A binder for the head-tail adaptor protein from Parvularcula faced a chemically mixed surface, where exposed aromatic and aliphatic side chains lay among acidic and basic ones, across both strands and loops. It had to cover the nonpolar groups while accommodating the charges and backbone amides beside them. Every structure and binding effect described here was computed, and none was measured.

The target sequence was: MIGELRDEIEILRPHRIVDEGGGYSFGYQSLGTVAARAERKRAARDRTFGAEQLRSRKSFLIRSRDDLIFEMRIVERGQTYRITDIQDQDQTGRFALIEGEEIMQ

The starting binder, a 117-residue nanobody, was: QVQLQESGGGLVQAGGSLRLSCKASGITFSKFATTWYRQAPGKERELVALIFIDGDSMTVDSVKGRFTISRDNVQNTVYLEMNNLKPEDTAVYYCNAERGRGFENYWGQGTQVTVSS

Here is the predicted structure of the unmutated complex.
């Protein structure tokens, strides 16, 4: 299992972005890069006026970490994914299987 | 059995304040990230505020400066302080707790907040 974590992802967490007006706004902070196994899933087809769009879906297997939540984002190969599911991959709590769907635009 | 119970909602005049509480049984909030969501009639449920396991917290831009999330580990309760309430804050407010390994995700039943103009 661990020897198959040959991909790399960046994990983003919701975070306050300090603005120049003396306040802050909603944004994302990088928690760094972790080893992963990224696998493409069956894409969802979207039909928009005059065009079809495929939204990429991937799974990301990583070592478990205590701070994973659905509001985070995954960046892999320059694409950003929203988390749609998080599972205990082998029921031991050692690995998390994250399902992600590409954020369009 | 895990249960999250929201309370503190009600009817309030615009400009007023409320404090929502989310009390947990069956889990310890200090080990969970906790999020307040709200859902207005006919609208999608939306994020309002969250507090992470490490105690860092944030609010979305539409409520910044007016809402504050906090956690009391002794009382095992998460709060949402809502000040300067506006009619557009009218919604059912839901408490959600997630354990960071992603294997636990719990929701409360919600509490109604109604802000009259």

Residues were numbered sequentially along each chain, not by an antibody convention. In the starting model, the nanobody's framework lay against target Tyr24 to Phe26 and Glu71, its CDR2 loop covered the strand from Arg13 to Arg16, and its CDR3 loop followed the target loop from Ser64 to Phe70. In each round, a script changed the best design so far, the incumbent, and the variant was compared with it.

Round 1 combined E98Y and F103R in CDR3, for a large predicted loss. Binder Glu98 had rested on target Ile69 and Phe70 and hydrogen-bonded to the Phe70 backbone, while binder Phe103 had lain against target Gln87, Asp88, Gly93 and Ala96. The variant could not be placed reliably. Added bulk at 98 or a charge replacing the ring at 103 might have been responsible.

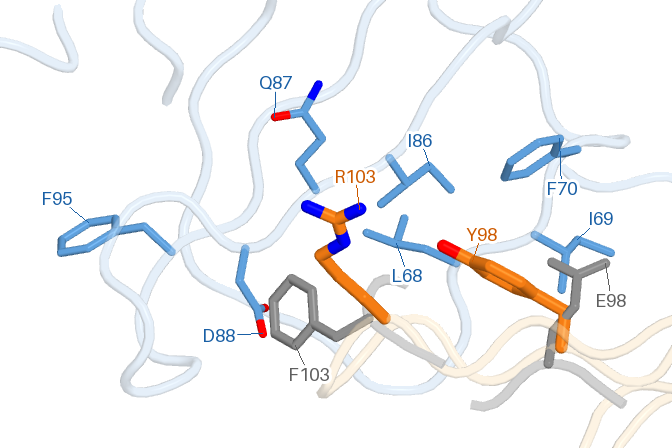
E98Y and F103R near target Ile69, Phe70, Gln87 and Asp88, with old side chains gray, new ones orange and target residues blue. In every panel, a dashed line is a polar contact in that particular model; the text follows the consensus of the predictions, so the two can differ.

In round 2, F52V with G100Q was expected to hurt badly. In CDR2, Phe52 had covered target Arg13, Pro14 and Ile69, whereas the smaller valine only grazed Arg13 and Ile69. In CDR3, Gln100 leaned on target Leu68 but lacked the glycine's backbone hydrogen bonds to Asp66 and Leu68. Either change could have loosened the fit.

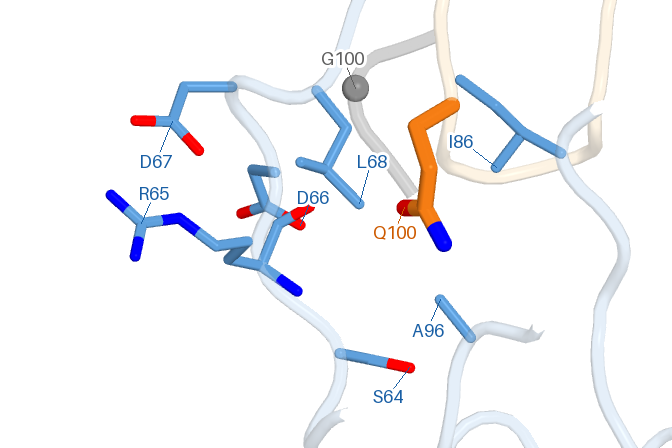
G100Q beside the target loop from Ser64 to Leu68.

Round 3 tried M58L in CDR2, with no appreciable predicted effect. Leucine retained the methionine's contacts with target Pro14, His15 and Phe26, though not Arg16, so one aliphatic side chain apparently substituted adequately for another. Elsewhere, binder Glu98 sat close to the similarly charged target Glu71.

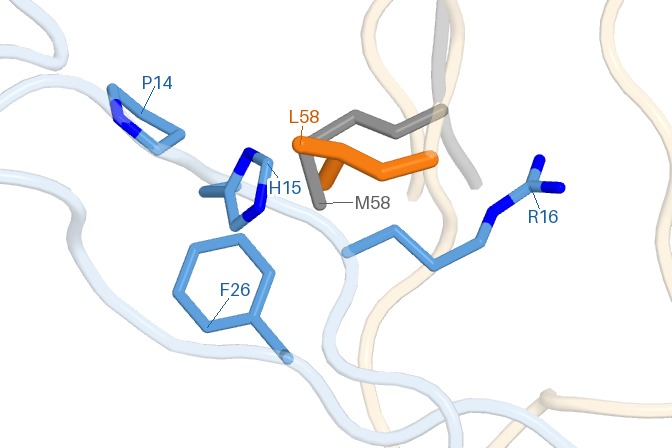
M58L among target Pro14, His15, Arg16 and Phe26.

N105V, in round 4, was likewise expected to make little difference. This CDR3 asparagine had only brushed target Phe70, and valine settled against the ring. The pairing was chemically reasonable, but perhaps too peripheral to matter.

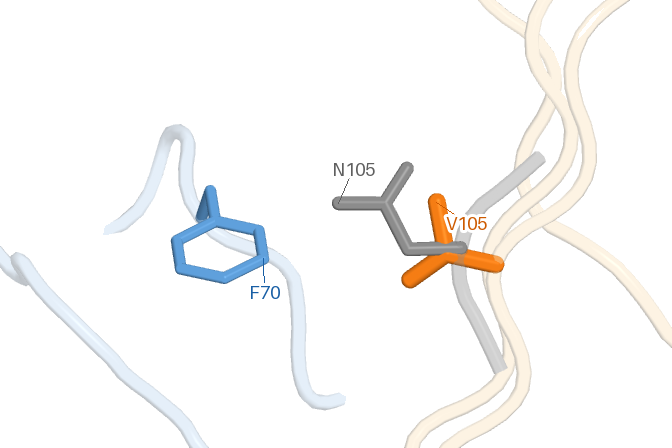
N105V beside target Phe70.

Round 5 introduced F103P and brought a predicted loss. Proline touched target Ile86 and Gln87 but no longer reached Asp88, Gly93 or Ala96. Its small ring probably could not replace the broad aromatic face, and it may also have constrained the CDR3 backbone.

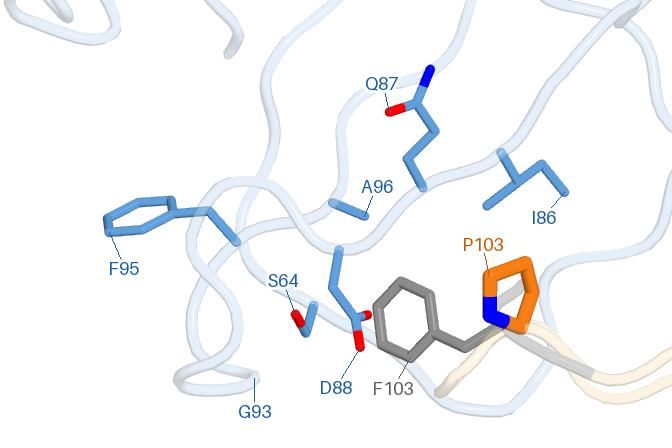
F103P near target Ile86, Gln87, Asp88, Gly93 and Ala96.

For round 6, D56W was paired with F103R, and the predicted loss was severe. The changes removed the CDR2 carboxylate that had formed a salt bridge with target Arg13, together with the aromatic ring at 103. No dependable binding arrangement emerged. Both variants carrying Arg103 had now behaved this way, although neither tested it alone.

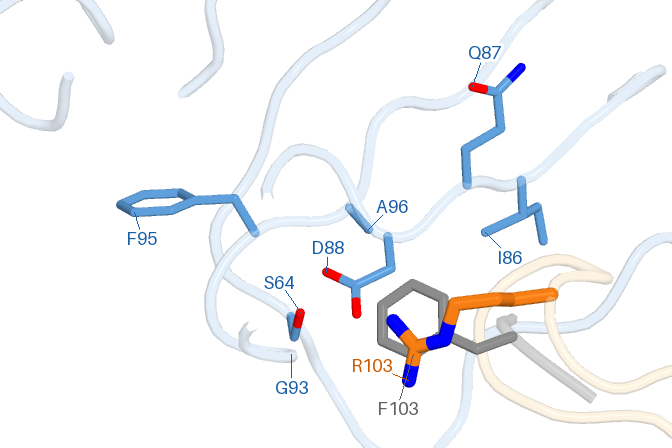
F103R near target Gln87, Asp88 and Ala96, with the variant laid onto the earlier design's pose.

Round 7 joined M58Y to R101D, a combination expected to hurt greatly. Binder Arg101 had formed a salt bridge with target Asp66 and hydrogen bonds to the backbones of Arg65 and Gly93. Aspartate there might have repelled Asp66, while tyrosine brought a ring and a hydroxyl to the site beside target Pro14 and Phe26. With the variant's placement uncertain, these remained conjectures.

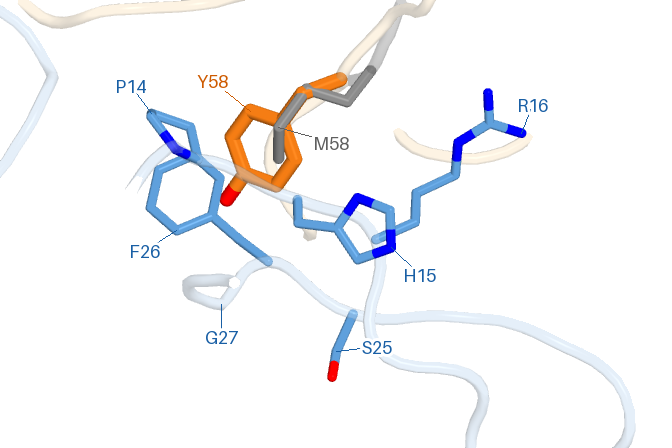
M58Y near target Pro14, His15, Arg16 and Phe26, with the variant superimposed on the earlier design's pose.

D54A and G100S, in round 8, produced a predicted loss. Alanine in CDR2 gave up the aspartate's salt bridge with target Arg13 and found no lasting partner. Ser100 only skimmed target Arg65, Asp66 and Leu68, and the backbone bond from binder Arg101 to Arg65 also disappeared. Polar contacts had thus been lost in both loops, and their contributions could not be separated.

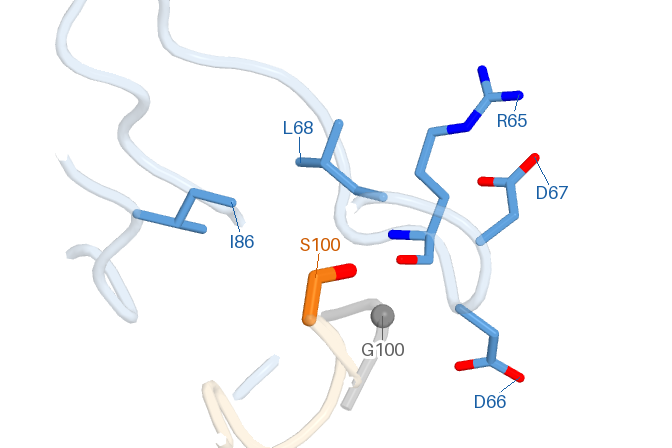
G100S beside target Arg65, Asp66 and Leu68.

In round 9, S57A left predicted binding essentially unchanged. This CDR2 position made only glancing contact with target Arg16 before and after, suggesting that the serine hydroxyl contributed little.

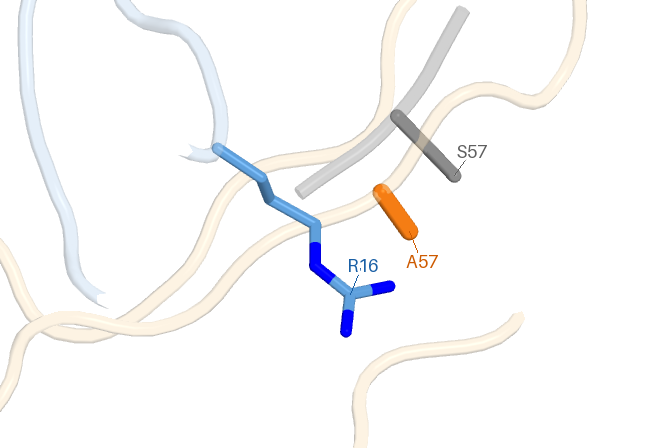
S57A beside target Arg16.

Round 10 tested E98R, which was expected to hurt severely. A positive charge near target Glu71 might have seemed attractive, yet the model found no trustworthy pose. The long arginine may have been unable to fit where glutamate had met target Ile69 and the Phe70 backbone.

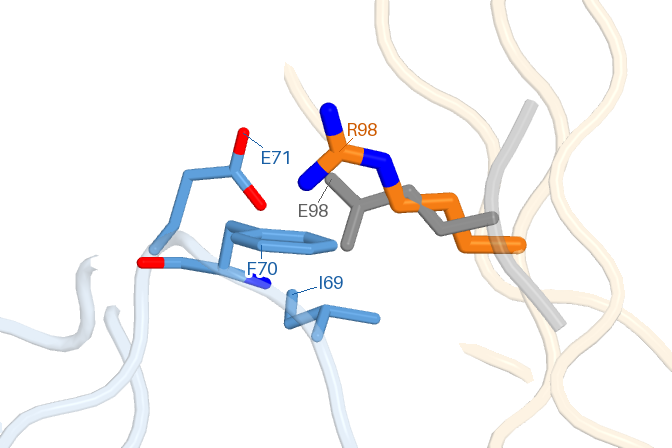
E98R near target Ile69, Phe70 and Glu71.

E98D followed in round 11 and gave a predicted loss. Aspartate preserved the contacts with target Ile69 and Phe70, including the hydrogen bond, but its charge lay close to Glu71. Binder Arg101 also lost its contact with target Ser64 and its backbone bond to Arg65. The shorter side chain may have displaced CDR3 while leaving the two acids together.

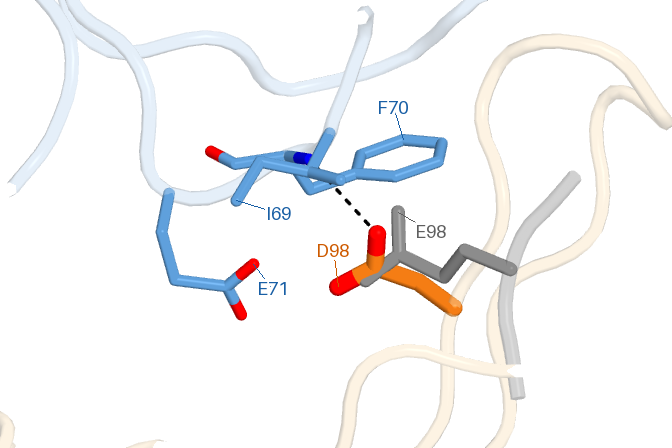
E98D near target Ile69, Phe70 and Glu71.

Round 12 combined G100H with R101K and was expected to hurt. Histidine lay against target Leu68, Phe70 and Ile86, and lysine maintained the salt bridge with Asp66. However, the hydrogen bonds from these two positions to the backbones of target Arg65, Asp66, Leu68 and Gly93 were gone. The new side-chain contacts apparently did not compensate.

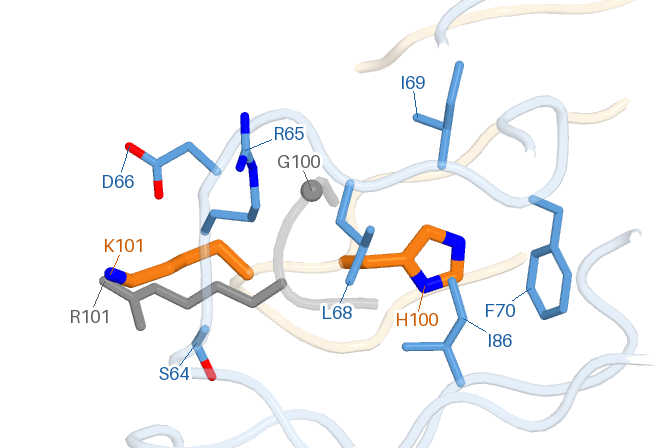
G100H and R101K near target Arg65, Asp66, Leu68, Phe70 and Ile86.

With G100T, round 13 registered neither a predicted gain nor a loss. Threonine rested on target Asp66 in place of the glycine's backbone bonds, while binder Thr35 gained a hydrogen bond to target Glu71, possibly offsetting them. Glycine was therefore not indispensable, and the earlier losses could not be blamed simply on its removal.

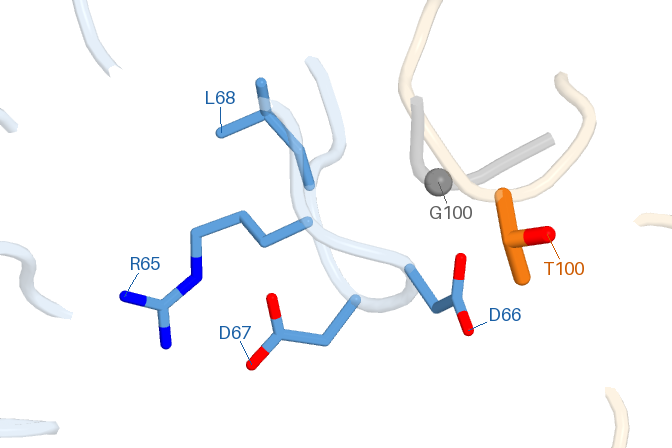
G100T beside target Arg65, Asp66, Asp67 and Leu68.

Round 14 made the change E98Q and yielded a predicted gain. Glutamine kept the contacts with target Ile69 and Phe70 and the bond to the Phe70 backbone, and added a hydrogen bond to Glu71. Binder Gly102 also formed a backbone bond with target Leu68, and Asn105 settled on Phe70. The amide probably succeeded by retaining the glutamate's reach while offering a donor to the neighboring acid, a combination that aspartate, arginine and tyrosine did not match. This variant became the incumbent.

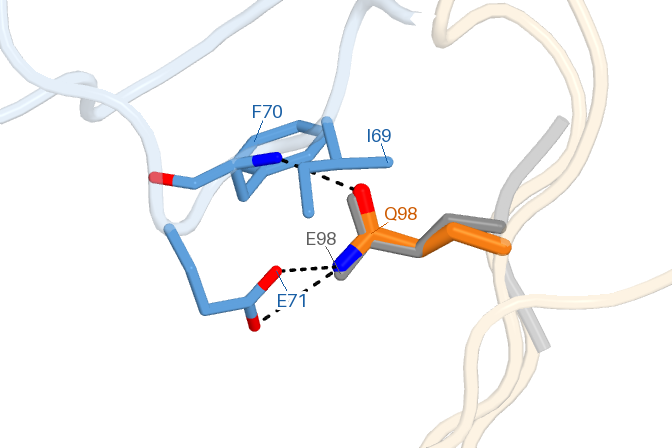
E98Q near target Ile69, Phe70 and Glu71.

In round 15, M58F on the new incumbent was predicted to be about neutral. Methionine there touched target Pro14, His15 and Phe26, while phenylalanine exchanged His15 for Tyr28. The binder shifted, and its framework residues Leu47 and Val60 left target Phe26. A ring could be accommodated at 58, but the rearrangement seemed to cost as much as it returned.

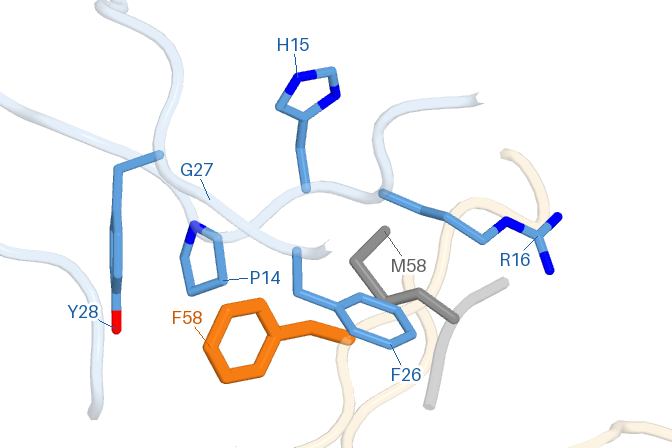
M58F among target Pro14, His15, Phe26 and Tyr28.

M58V, in round 16, was expected to help. Valine contacted target Arg16 as well as Pro14, His15 and Phe26. Binder Ala33 in CDR1 reached target Ile69, and the salt bridge from Asp54 to Arg13, absent in the incumbent, returned. Binder Ser57 lost a bond to Arg16, and Asn105 left Phe70. The same gains at 33 and 54 had accompanied phenylalanine, so the advantage may have come from a compact side chain that left the framework seated on Phe26. The design carrying E98Q and M58V became the incumbent.

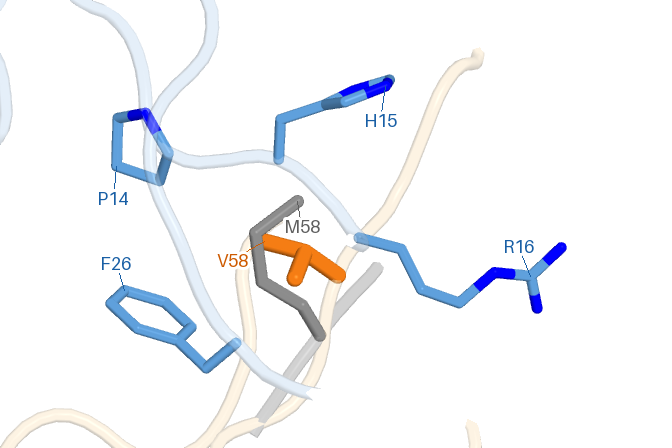
M58V among target Pro14, His15, Arg16 and Phe26.

Round 17 paired R99H with R101G in CDR3, for a predicted gain. Arg99 had lacked a consistent partner, whereas histidine lay against target Asp66. Gly101 surrendered the arginine's salt bridge with Asp66 and its bond to Gly93, but formed a backbone hydrogen bond with target Arg65. Binder Ile53 also reached Asp66, and Phe103 reached Ser64. Shedding two long side chains may have let the loops sit closer, though neither change was tested separately. The salt bridge was evidently dispensable in this setting, and both changes passed into the incumbent.

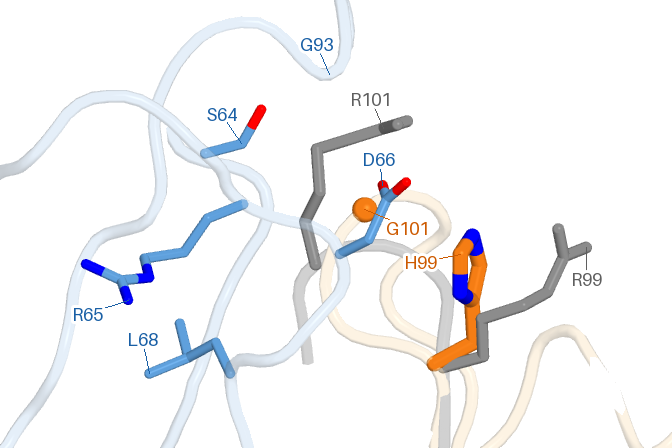
R99H and R101G near target Ser64, Arg65, Asp66 and Gly93.

Round 18 examined I53M in CDR2, and predicted binding stayed level. Methionine extended the isoleucine's contact with target Asp66 to include Asp67, but a nonpolar side chain probably had little to gain from these acids. Isoleucine was retained.

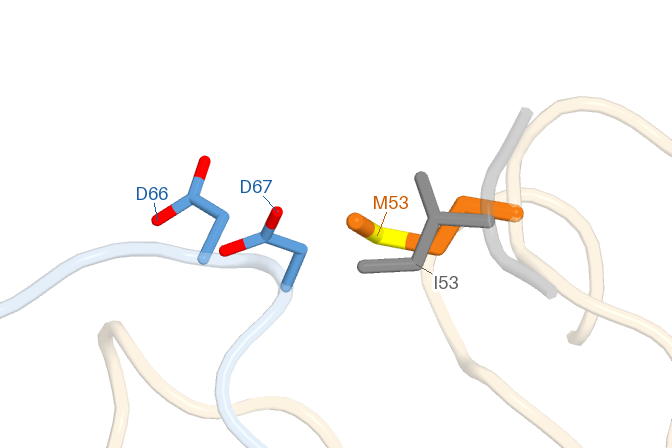
I53M beside target Asp66 and Asp67.

The best design overall came from round 17 and carried M58V, E98Q, R99H and R101G. Its interface was modelled with confidence, and it represented a large predicted gain over the starting nanobody.

Its sequence was: QVQLQESGGGLVQAGGSLRLSCKASGITFSKFATTWYRQAPGKERELVALIFIDGDSVTVDSVKGRFTISRDNVQNTVYLEMNNLKPEDTAVYYCNAQHGGGFENYWGQGTQVTVSS

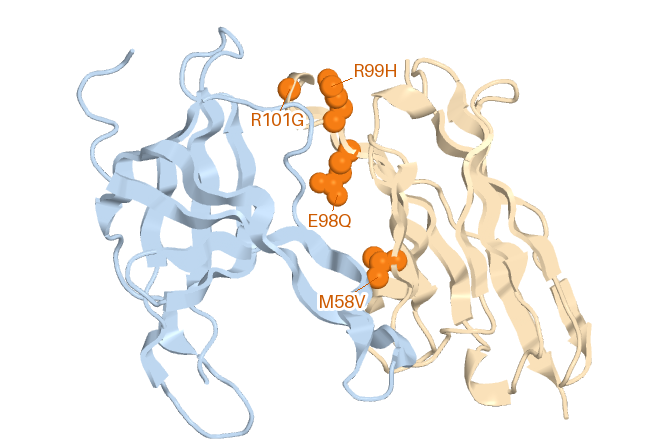
The whole final complex, with the target pale blue, the binder pale orange and side chains differing from the start as orange spheres.

Taken together, the predictions favored a neutral amide of glutamine's length at binder position 98, able to hydrogen-bond to both target Glu71 and the Phe70 backbone. At 58 they favored compact valine against target Pro14 to Arg16 and Phe26, with larger nonpolar residues merely tolerated. In CDR3, His99 and Gly101 were preferred as a pair, with Gly100 and Gly101 bonding to the target backbone at Asp66 and Arg65, and Phe103 spreading its ring over the patch around Gln87 and Ala96.

The preferred design also retained aromatic Phe52 over target Pro14 and Ile69, and acidic Asp54 and Asp56 at Arg13, although these were only ever changed alongside other positions. Its untested framework contacts included Tyr37 at target Glu71, Leu47 and Val60 on Phe26, and Asp61 and Lys64 along Tyr24 to Phe26. The predictions argued most directly against either charge at 98 and against proline at 103. More tentatively, they disfavored arginine at 103, aspartate at 101 and bulky residues at 100, while the changes tried at 53, 57 and 105 offered no expected benefit.